# Mutations in a minibinder against ZapA

ZapA is a bacterial cell division protein. The site addressed here is largely helical, combining hydrophobic and charged side chains, with a short strand alongside. The binder has 87 residues, arranged as three helices and a strand.

Target sequence: MCIKTSLNIIEEKLIGENSIPIKIHVGSGVDEDDYLLLRKAILHAIEYYQDKKEVPKKLALAFVNISNYFFISKDSPYSEKEMIMIENIGNELSELGEKLFS

Starting binder: SEKEEEFRRIIEKIKEILPLILKLIEFIKSNGDDDVVPRNDEFKELISLIFKELRELKELIKKAGGNSEELKKAKKEFFDEVIEALR

The two are predicted to dock like this:
């Protein structure tokens, strides 16, 4: 139950049509509470999977997705403060992804 | 010019990273019909290499500042190819 909930949050907030990367891409900004919820779910997944030899396919694909939205696409018109926040989120997501799959 | 060389280097890096990401996607999708992918040495090494390269790319983009039509095209091609591969 708990890990299933965390995986559902990750799918919703990292991949889904109303995910954080999509909202950033279309110019809708970042909801800090959404990111904190996503971060908490990812930290739980890191703990849960750290001694497993397999990870869910959807989870692995979710982290591939961040390359497009945080490392390549930078054309959205955000303020300096918003751009710093987005950059920090991208940096943290890549760090968490490496921890999850290493 | 120095700015043109910076953009050229960024475009080159984008073109180097794209095949790595496509290889990772293929690895994830091809390793079984189950809902899982193995965390073997090949998977771990590819993940680590990709994120290392992405961090370097981000630093290049940040340092260069700005854009060009060629760079915009390379970013769009990367974006579209990754999206298609994820389908």
């Amino acid at each position: 139950m708990c890990i299933k909930t965390s995986l559902n949050i990750i799918e919703e907030k990292l991949i889904g049509e109303n995910s954080i990367p999509i909202k950033i891409h279309v110019g809708s900004g970042v909801d800090e509470d959404d990111y904190l919820l996503l971060r908490k779910a990812i930290l739980h997944a890191i703990e849960y999977y750290q001694d497993k030899k397999e990870v869910p396919k959807k989870l692995a694909l979710a982290f591939v997705n961040i390359s497009n939205y945080f490392f390549i696409s930078k054309d959205s018109p955000y303020s300096e403060k918003e751009m710093i926040m987005i950059e920090n989120i991208g940096n943290e997501l890549s760090e968490l992804g490496e921890k999850l799959f290493s | 010019s120095e700015k043109e060389e910076e953009f050229r280097r960024i475009i080159e890096k984008i073109k180097e990273i794209l095949p790595l990401i496509l290889k990772l996607i293929e690895f994830i999708k091809s390793n079984g019909d189950d809902d899982v992918v193995p965390r073997n040495d090949e998977f771990k090494e590819l993940i680590s290499l990709i994120f290392k390269e992405l961090r370097e790319l981000k630093e290049l983009i940040k340092k260069a500042g700005g854009n060009s039509e060629e760079l915009k095209k390379a970013k769009k091609e990367f974006f579209d190819e990754v999206i298609e591969a994820l389908r």

All structures and binding outcomes are computed predictions, not measurements. Each candidate is made from, and compared with, the incumbent, the best design so far. Mutated residues belong to the binder, and their contact partners to the target.

## Arg39→Tyr, Arg55→Thr and Leu86→Glu

These mutations lower the predicted affinity relative to the starting design. Tyr39 keeps a backbone hydrogen bond to target Lys53, but Thr55 loses arginine's salt bridge with Glu98. Glu86 trades packing on Leu61, Val64 and Asn65 for a hydrogen bond to Asn65. Either loss could contribute.

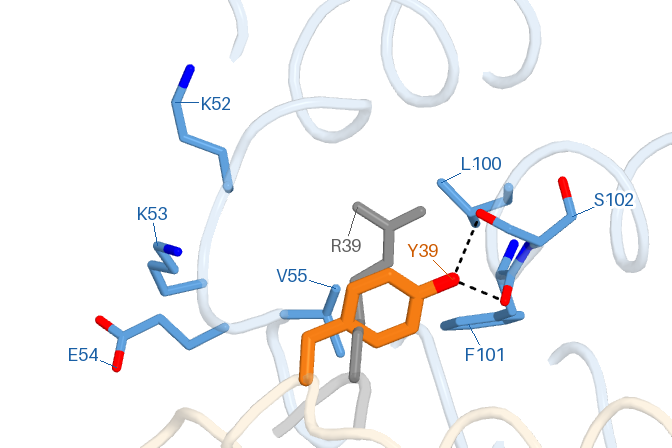
Arg39→Tyr near target Lys53, Val55 and Phe101, with the old side chain gray, the new one orange and target residues blue. Only one of the repeated predictions is pictured each time, with dashes for its possible hydrogen bonds; the text goes by what most predictions agree on, which may be fewer bonds.

## Ile28→Thr, Phe43→Leu and Lys44→Glu

Modelled binding by this variant trails the incumbent's. The smaller, polar Thr28 retains target Lys57 and Leu61 but loses Ala60. Leu43 still meets Phe101, which Glu44 also reaches. Reduced hydrophobic coverage is a plausible cause.

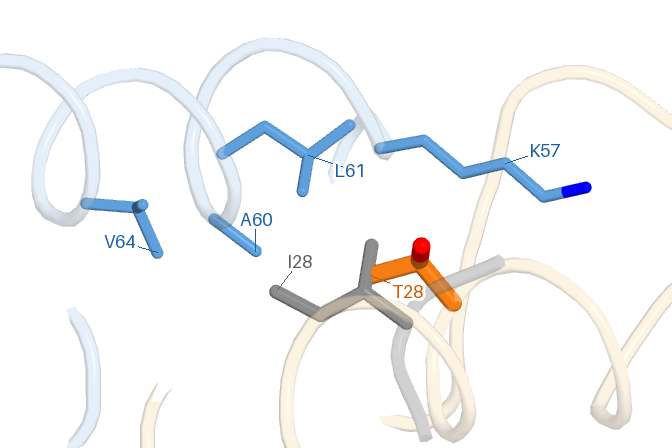
Ile28→Thr beside target Lys57, Ala60, Leu61 and Val64.

## Val37→Trp and Phe51→Leu

Predicted binding is greatly diminished. Trp37, on the binder's strand, keeps its backbone bond to target Val55 while its packing shifts to Lys57. In the second helix, Phe51 lies against Ile66, Ser94 and Glu98, whereas Leu51 reaches only Glu98, suggesting an underfilled surface.

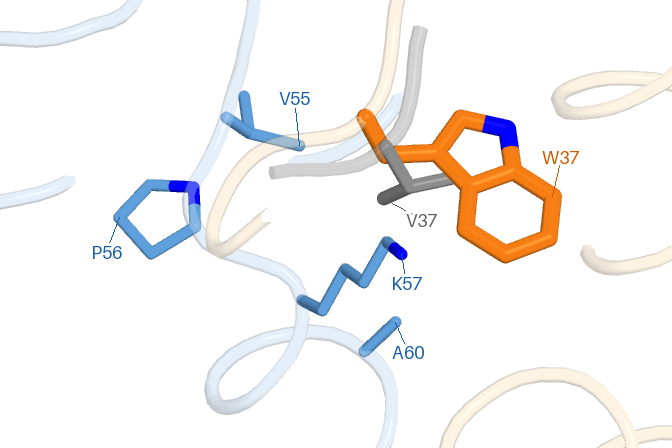
Val37→Trp beside target Val55, Pro56, Lys57 and Ala60.

## Val36→Ile and Leu54→Met

Computed affinity after these mutations is reduced. On the strand, Ile36 keeps target Glu54 but loses Val55, while Met54 preserves leucine's contacts with Ser67 and Phe71. Such modest differences do not clearly explain the decline.

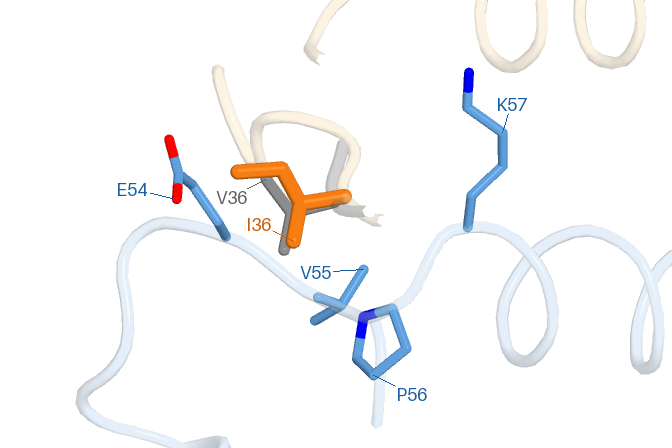
Val36→Ile beside target residues Glu54 to Lys57.

## Ile25→Gln and Phe43→Glu

This pair sharply weakens the predicted interaction. In the incumbent, Ile25 rests on target Val64 and Phe43 on Phe101; the candidate cannot be placed reliably on the target. Polar groups are costly to bury against hydrophobic partners, which may account for the result.

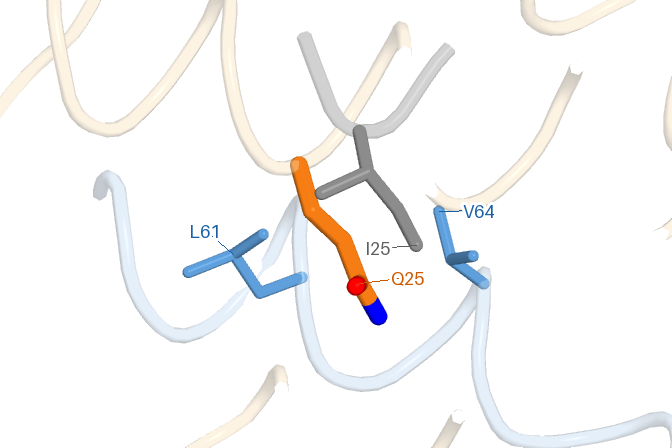
Ile25→Gln near target Leu61 and Val64.

## Asp34→Gln and Phe51→Met

In the model, binding moves downward. Loop residue Gln34 loses the backbone-mediated hydrogen bond to target Lys57. Met51 retains Ser94 and Glu98 but, like leucine, misses Ile66, consistent with a preference for a broad ring here.

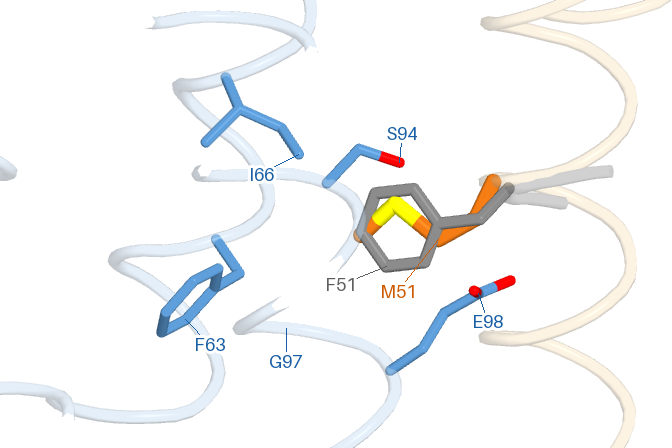
Phe51→Met beside target Phe63, Ile66, Ser94 and Glu98.

## Asp34→Gly and Lys58→Gln

Predicted affinity is raised, and this candidate becomes the incumbent. Gly34 keeps the bond to target Lys57, perhaps helped by glycine's backbone freedom. Gln58, in the second helix, preserves lysine's contacts with Phe71 and Asn91 and adds Glu87. Binder Phe43 also gains Ala60, and Phe51 gains Phe63. Neither mutation can be credited alone.

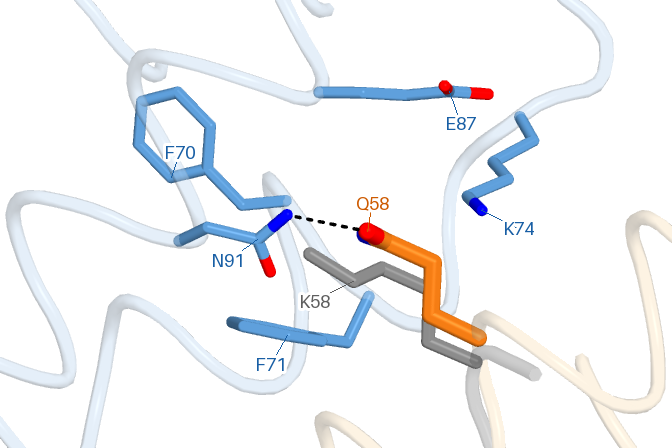
Lys58→Gln beside target Phe71, Glu87 and Asn91.

## Arg39→Met, Ile50→Leu and Lys73→Gln

Modelled binding surpasses the incumbent's, and all three mutations are carried forward. In the loop after the strand, Met39 gives up arginine's hydrogen bonds to several target backbone groups but keeps the backbone pairing with Lys53. It packs on Lys53, Glu54, Val55 and Phe101, so nonpolar contact may compensate. Leu50 only grazes Ser67, and Gln73 has no stable partner. Binder Lys29 and Asn31 also gain hydrogen bonds to Lys57.

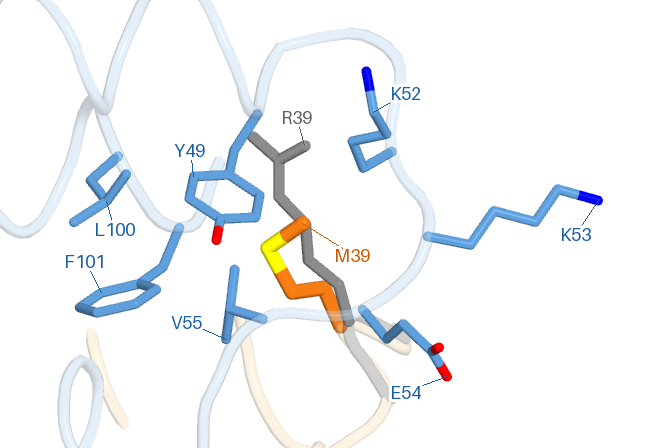
Arg39→Met among target Lys53, Glu54, Val55 and Phe101.

## Met39→Ala, Lys44→Arg and Phe51→Trp

Computed binding is diminished. Ala39 retains the backbone bond to target Lys53 but none of methionine's packing, a likely cost. Arg44 adds Phe101, and Trp51 gains Phe71 while losing Gly97. Binder Gln58 also loses its hydrogen bond to Asn91.

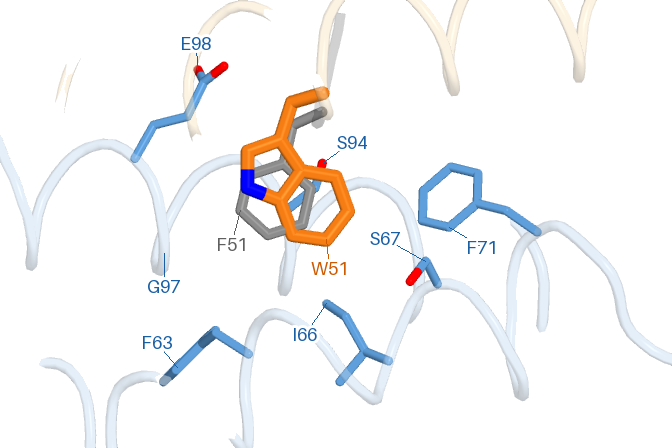
Phe51→Trp beside target Phe63, Ile66, Phe71 and Gly97.

## Arg55→Lys and Leu86→Ile

Predicted affinity is essentially unchanged, so the incumbent stays. Lys55 loses the hydrogen bond to target Ser94 and the salt bridge with Glu98, while Ile86, in the third helix, keeps Asn65 but loses Leu61. These contacts appear dispensable, although new packing of binder Ile25 on Leu61 may offset their loss.

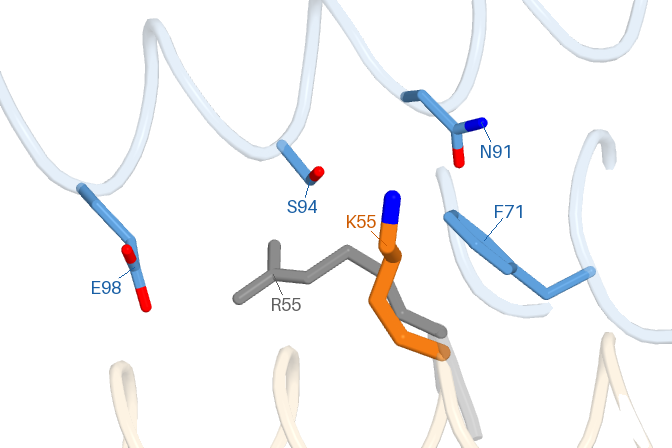
Arg55→Lys near target Asn91, Ser94 and Glu98.

## Ile21→Trp, Val37→Ala and Phe79→Thr

Together these greatly weaken the modelled interaction. Trp21 still packs on target Val64 and adds a hydrogen bond to its backbone, and Ala37 keeps valine's contacts. The conspicuous loss is in the third helix, where Phe79 covers His25, Asn68 and Tyr69 but Thr79 merely brushes Asn68 and Phe71. Removing that ring probably contributes.

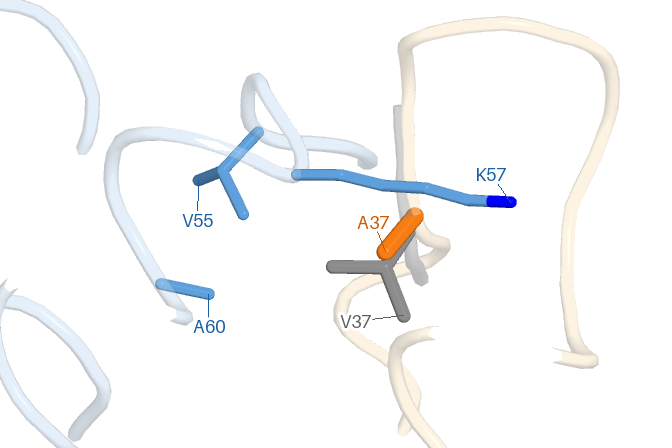
Val37→Ala beside target Val55, Lys57 and Ala60.

## Ile21→Ala and Ile47→Phe

Computed binding moves upward, giving a new incumbent with both mutations. Ile47, in the second helix, contacts only target Phe101, whereas Phe47 also spans Ala60, Phe63 and Val64. Ala21 largely withdraws from Val64. The ring plausibly fills a hydrophobic hollow, and alanine may make room for it, but the pair is not separated.

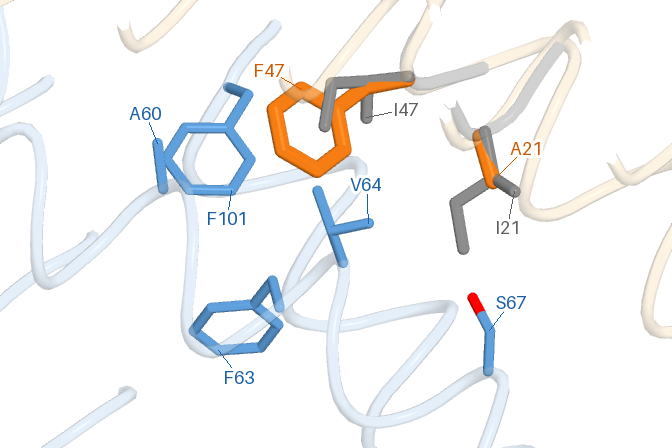
Ile47→Phe and Ile21→Ala near target Ala60, Phe63, Val64 and Phe101.

## Leu57→Phe and Asn67→Glu

The predicted affinity is lowered. Phe57 packs on target Phe71, which leucine only skims, but binder Gln58 loses that partner. In the loop, Glu67 exchanges asparagine's hydrogen bond to Asp75 for one to Ser73. The added ring may displace existing packing rather than extend it.

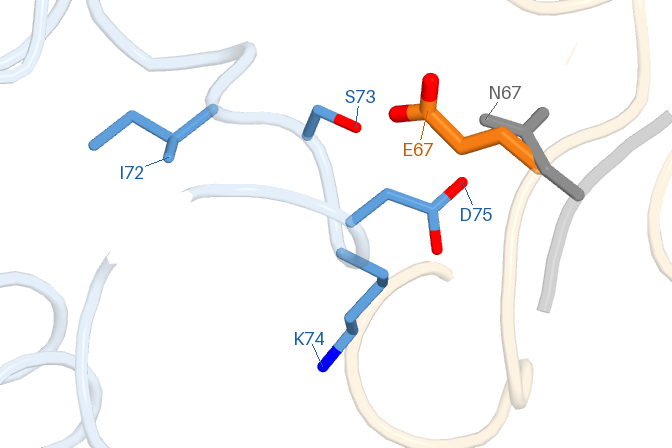
Asn67→Glu beside target residues Ile72 to Asp75.

## Gln58→Lys, Asn67→Asp and Ile83→Thr

Modelled binding resembles the incumbent's, and the mutations are not retained. Lys58 reproduces glutamine's contacts with target Phe71, Glu87 and Asn91, suggesting that either residue serves. Asp67 replaces a hydrogen bond with a like charge near Asp75, while Thr83 gains a hydrogen bond to Asn68. These effects may cancel, or each may be small.

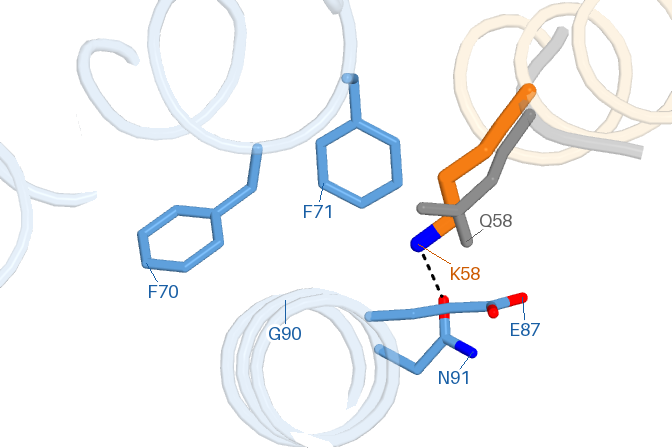
Gln58→Lys beside target Phe71, Glu87 and Asn91.

## Val36→Asp, Phe51→Arg and Arg55→Asn

Predicted binding is sharply diminished. Asp36 puts a negative charge beside target Glu54. Arg51 takes over the bonds to Ser94 and Glu98 that Asn55 relinquishes, but abandons Phe63, Ile66 and Gly97. Binder Phe47 also loses Ala60 and Val64. The salt bridge seems a poor substitute for aromatic packing, and repulsion may add to the cost.

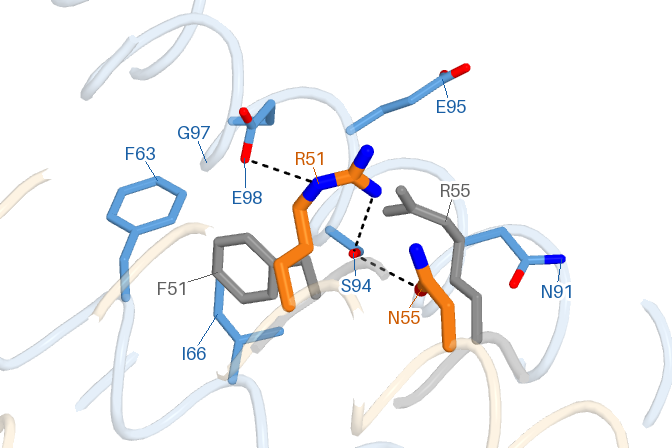
Phe51→Arg and Arg55→Asn near target Phe63, Ile66, Ser94 and Glu98.

## Asp33→Asn and Lys75→Met

Computed affinity is reduced. Neither residue at position 33 holds a stable contact. In the third helix, Met75 shifts from lysine's partner, target Ile72, to Phe71 and Ser73. Binder Phe78 also loses Ile72, and Asn67 its bond to Asp75, which suggests that this edge of the interface is disturbed.

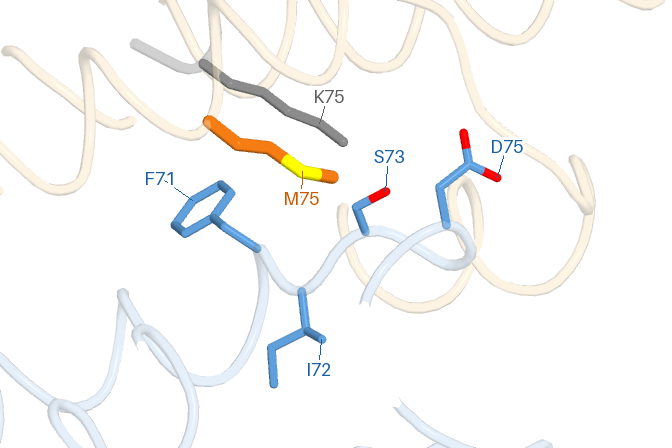
Lys75→Met beside target Phe71, Ile72, Ser73 and Asp75.

## Final design

The best design overall carries Ile21→Ala, Asp34→Gly, Arg39→Met, Ile47→Phe, Ile50→Leu, Lys58→Gln and Lys73→Gln. Its interface is modelled with confidence, and its predicted binding is far stronger than that of the starting design.

Final binder: SEKEEEFRRIIEKIKEILPLALKLIEFIKSNGDGDVVPMNDEFKELFSLLFKELRELQELIKKAGGNSEELKQAKKEFFDEVIEALR

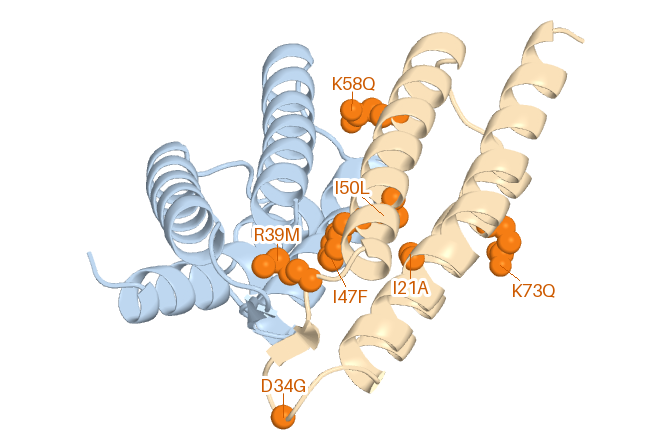
The final complex, with the target pale blue, the binder pale orange and side chains that differ from the start as orange spheres.

## What the target wants from a binder

Because the mutations come in groups, these preferences are inferences. The predictions favor broad hydrophobic coverage of the target's helices. Binder Phe43, Phe47 and Phe51 cover target Ala60, Phe63, Val64, Ile66 and Phe101, while Phe79 covers His25, Asn68 and Tyr69. Aliphatic binder residues at 24, 25 and 28 cover the target patch around Leu61 and Val64, with a small side chain at binder position 21 accompanying Phe47.

Along the target's strand, the predictions favor backbone hydrogen bonds to Lys53, Val55 and Lys57, supported by binder Gly34, valines at 36 and 37, and a long nonpolar side chain at 39. Polar positions appear more tolerant, with glutamine or lysine serving at binder position 58 and arginine or lysine at 55.

The predictions disfavor candidates that put polar or charged groups at binder positions 25, 28 or 43, replace Phe51 or Phe79, truncate Met39, or place an acid beside target Glu54.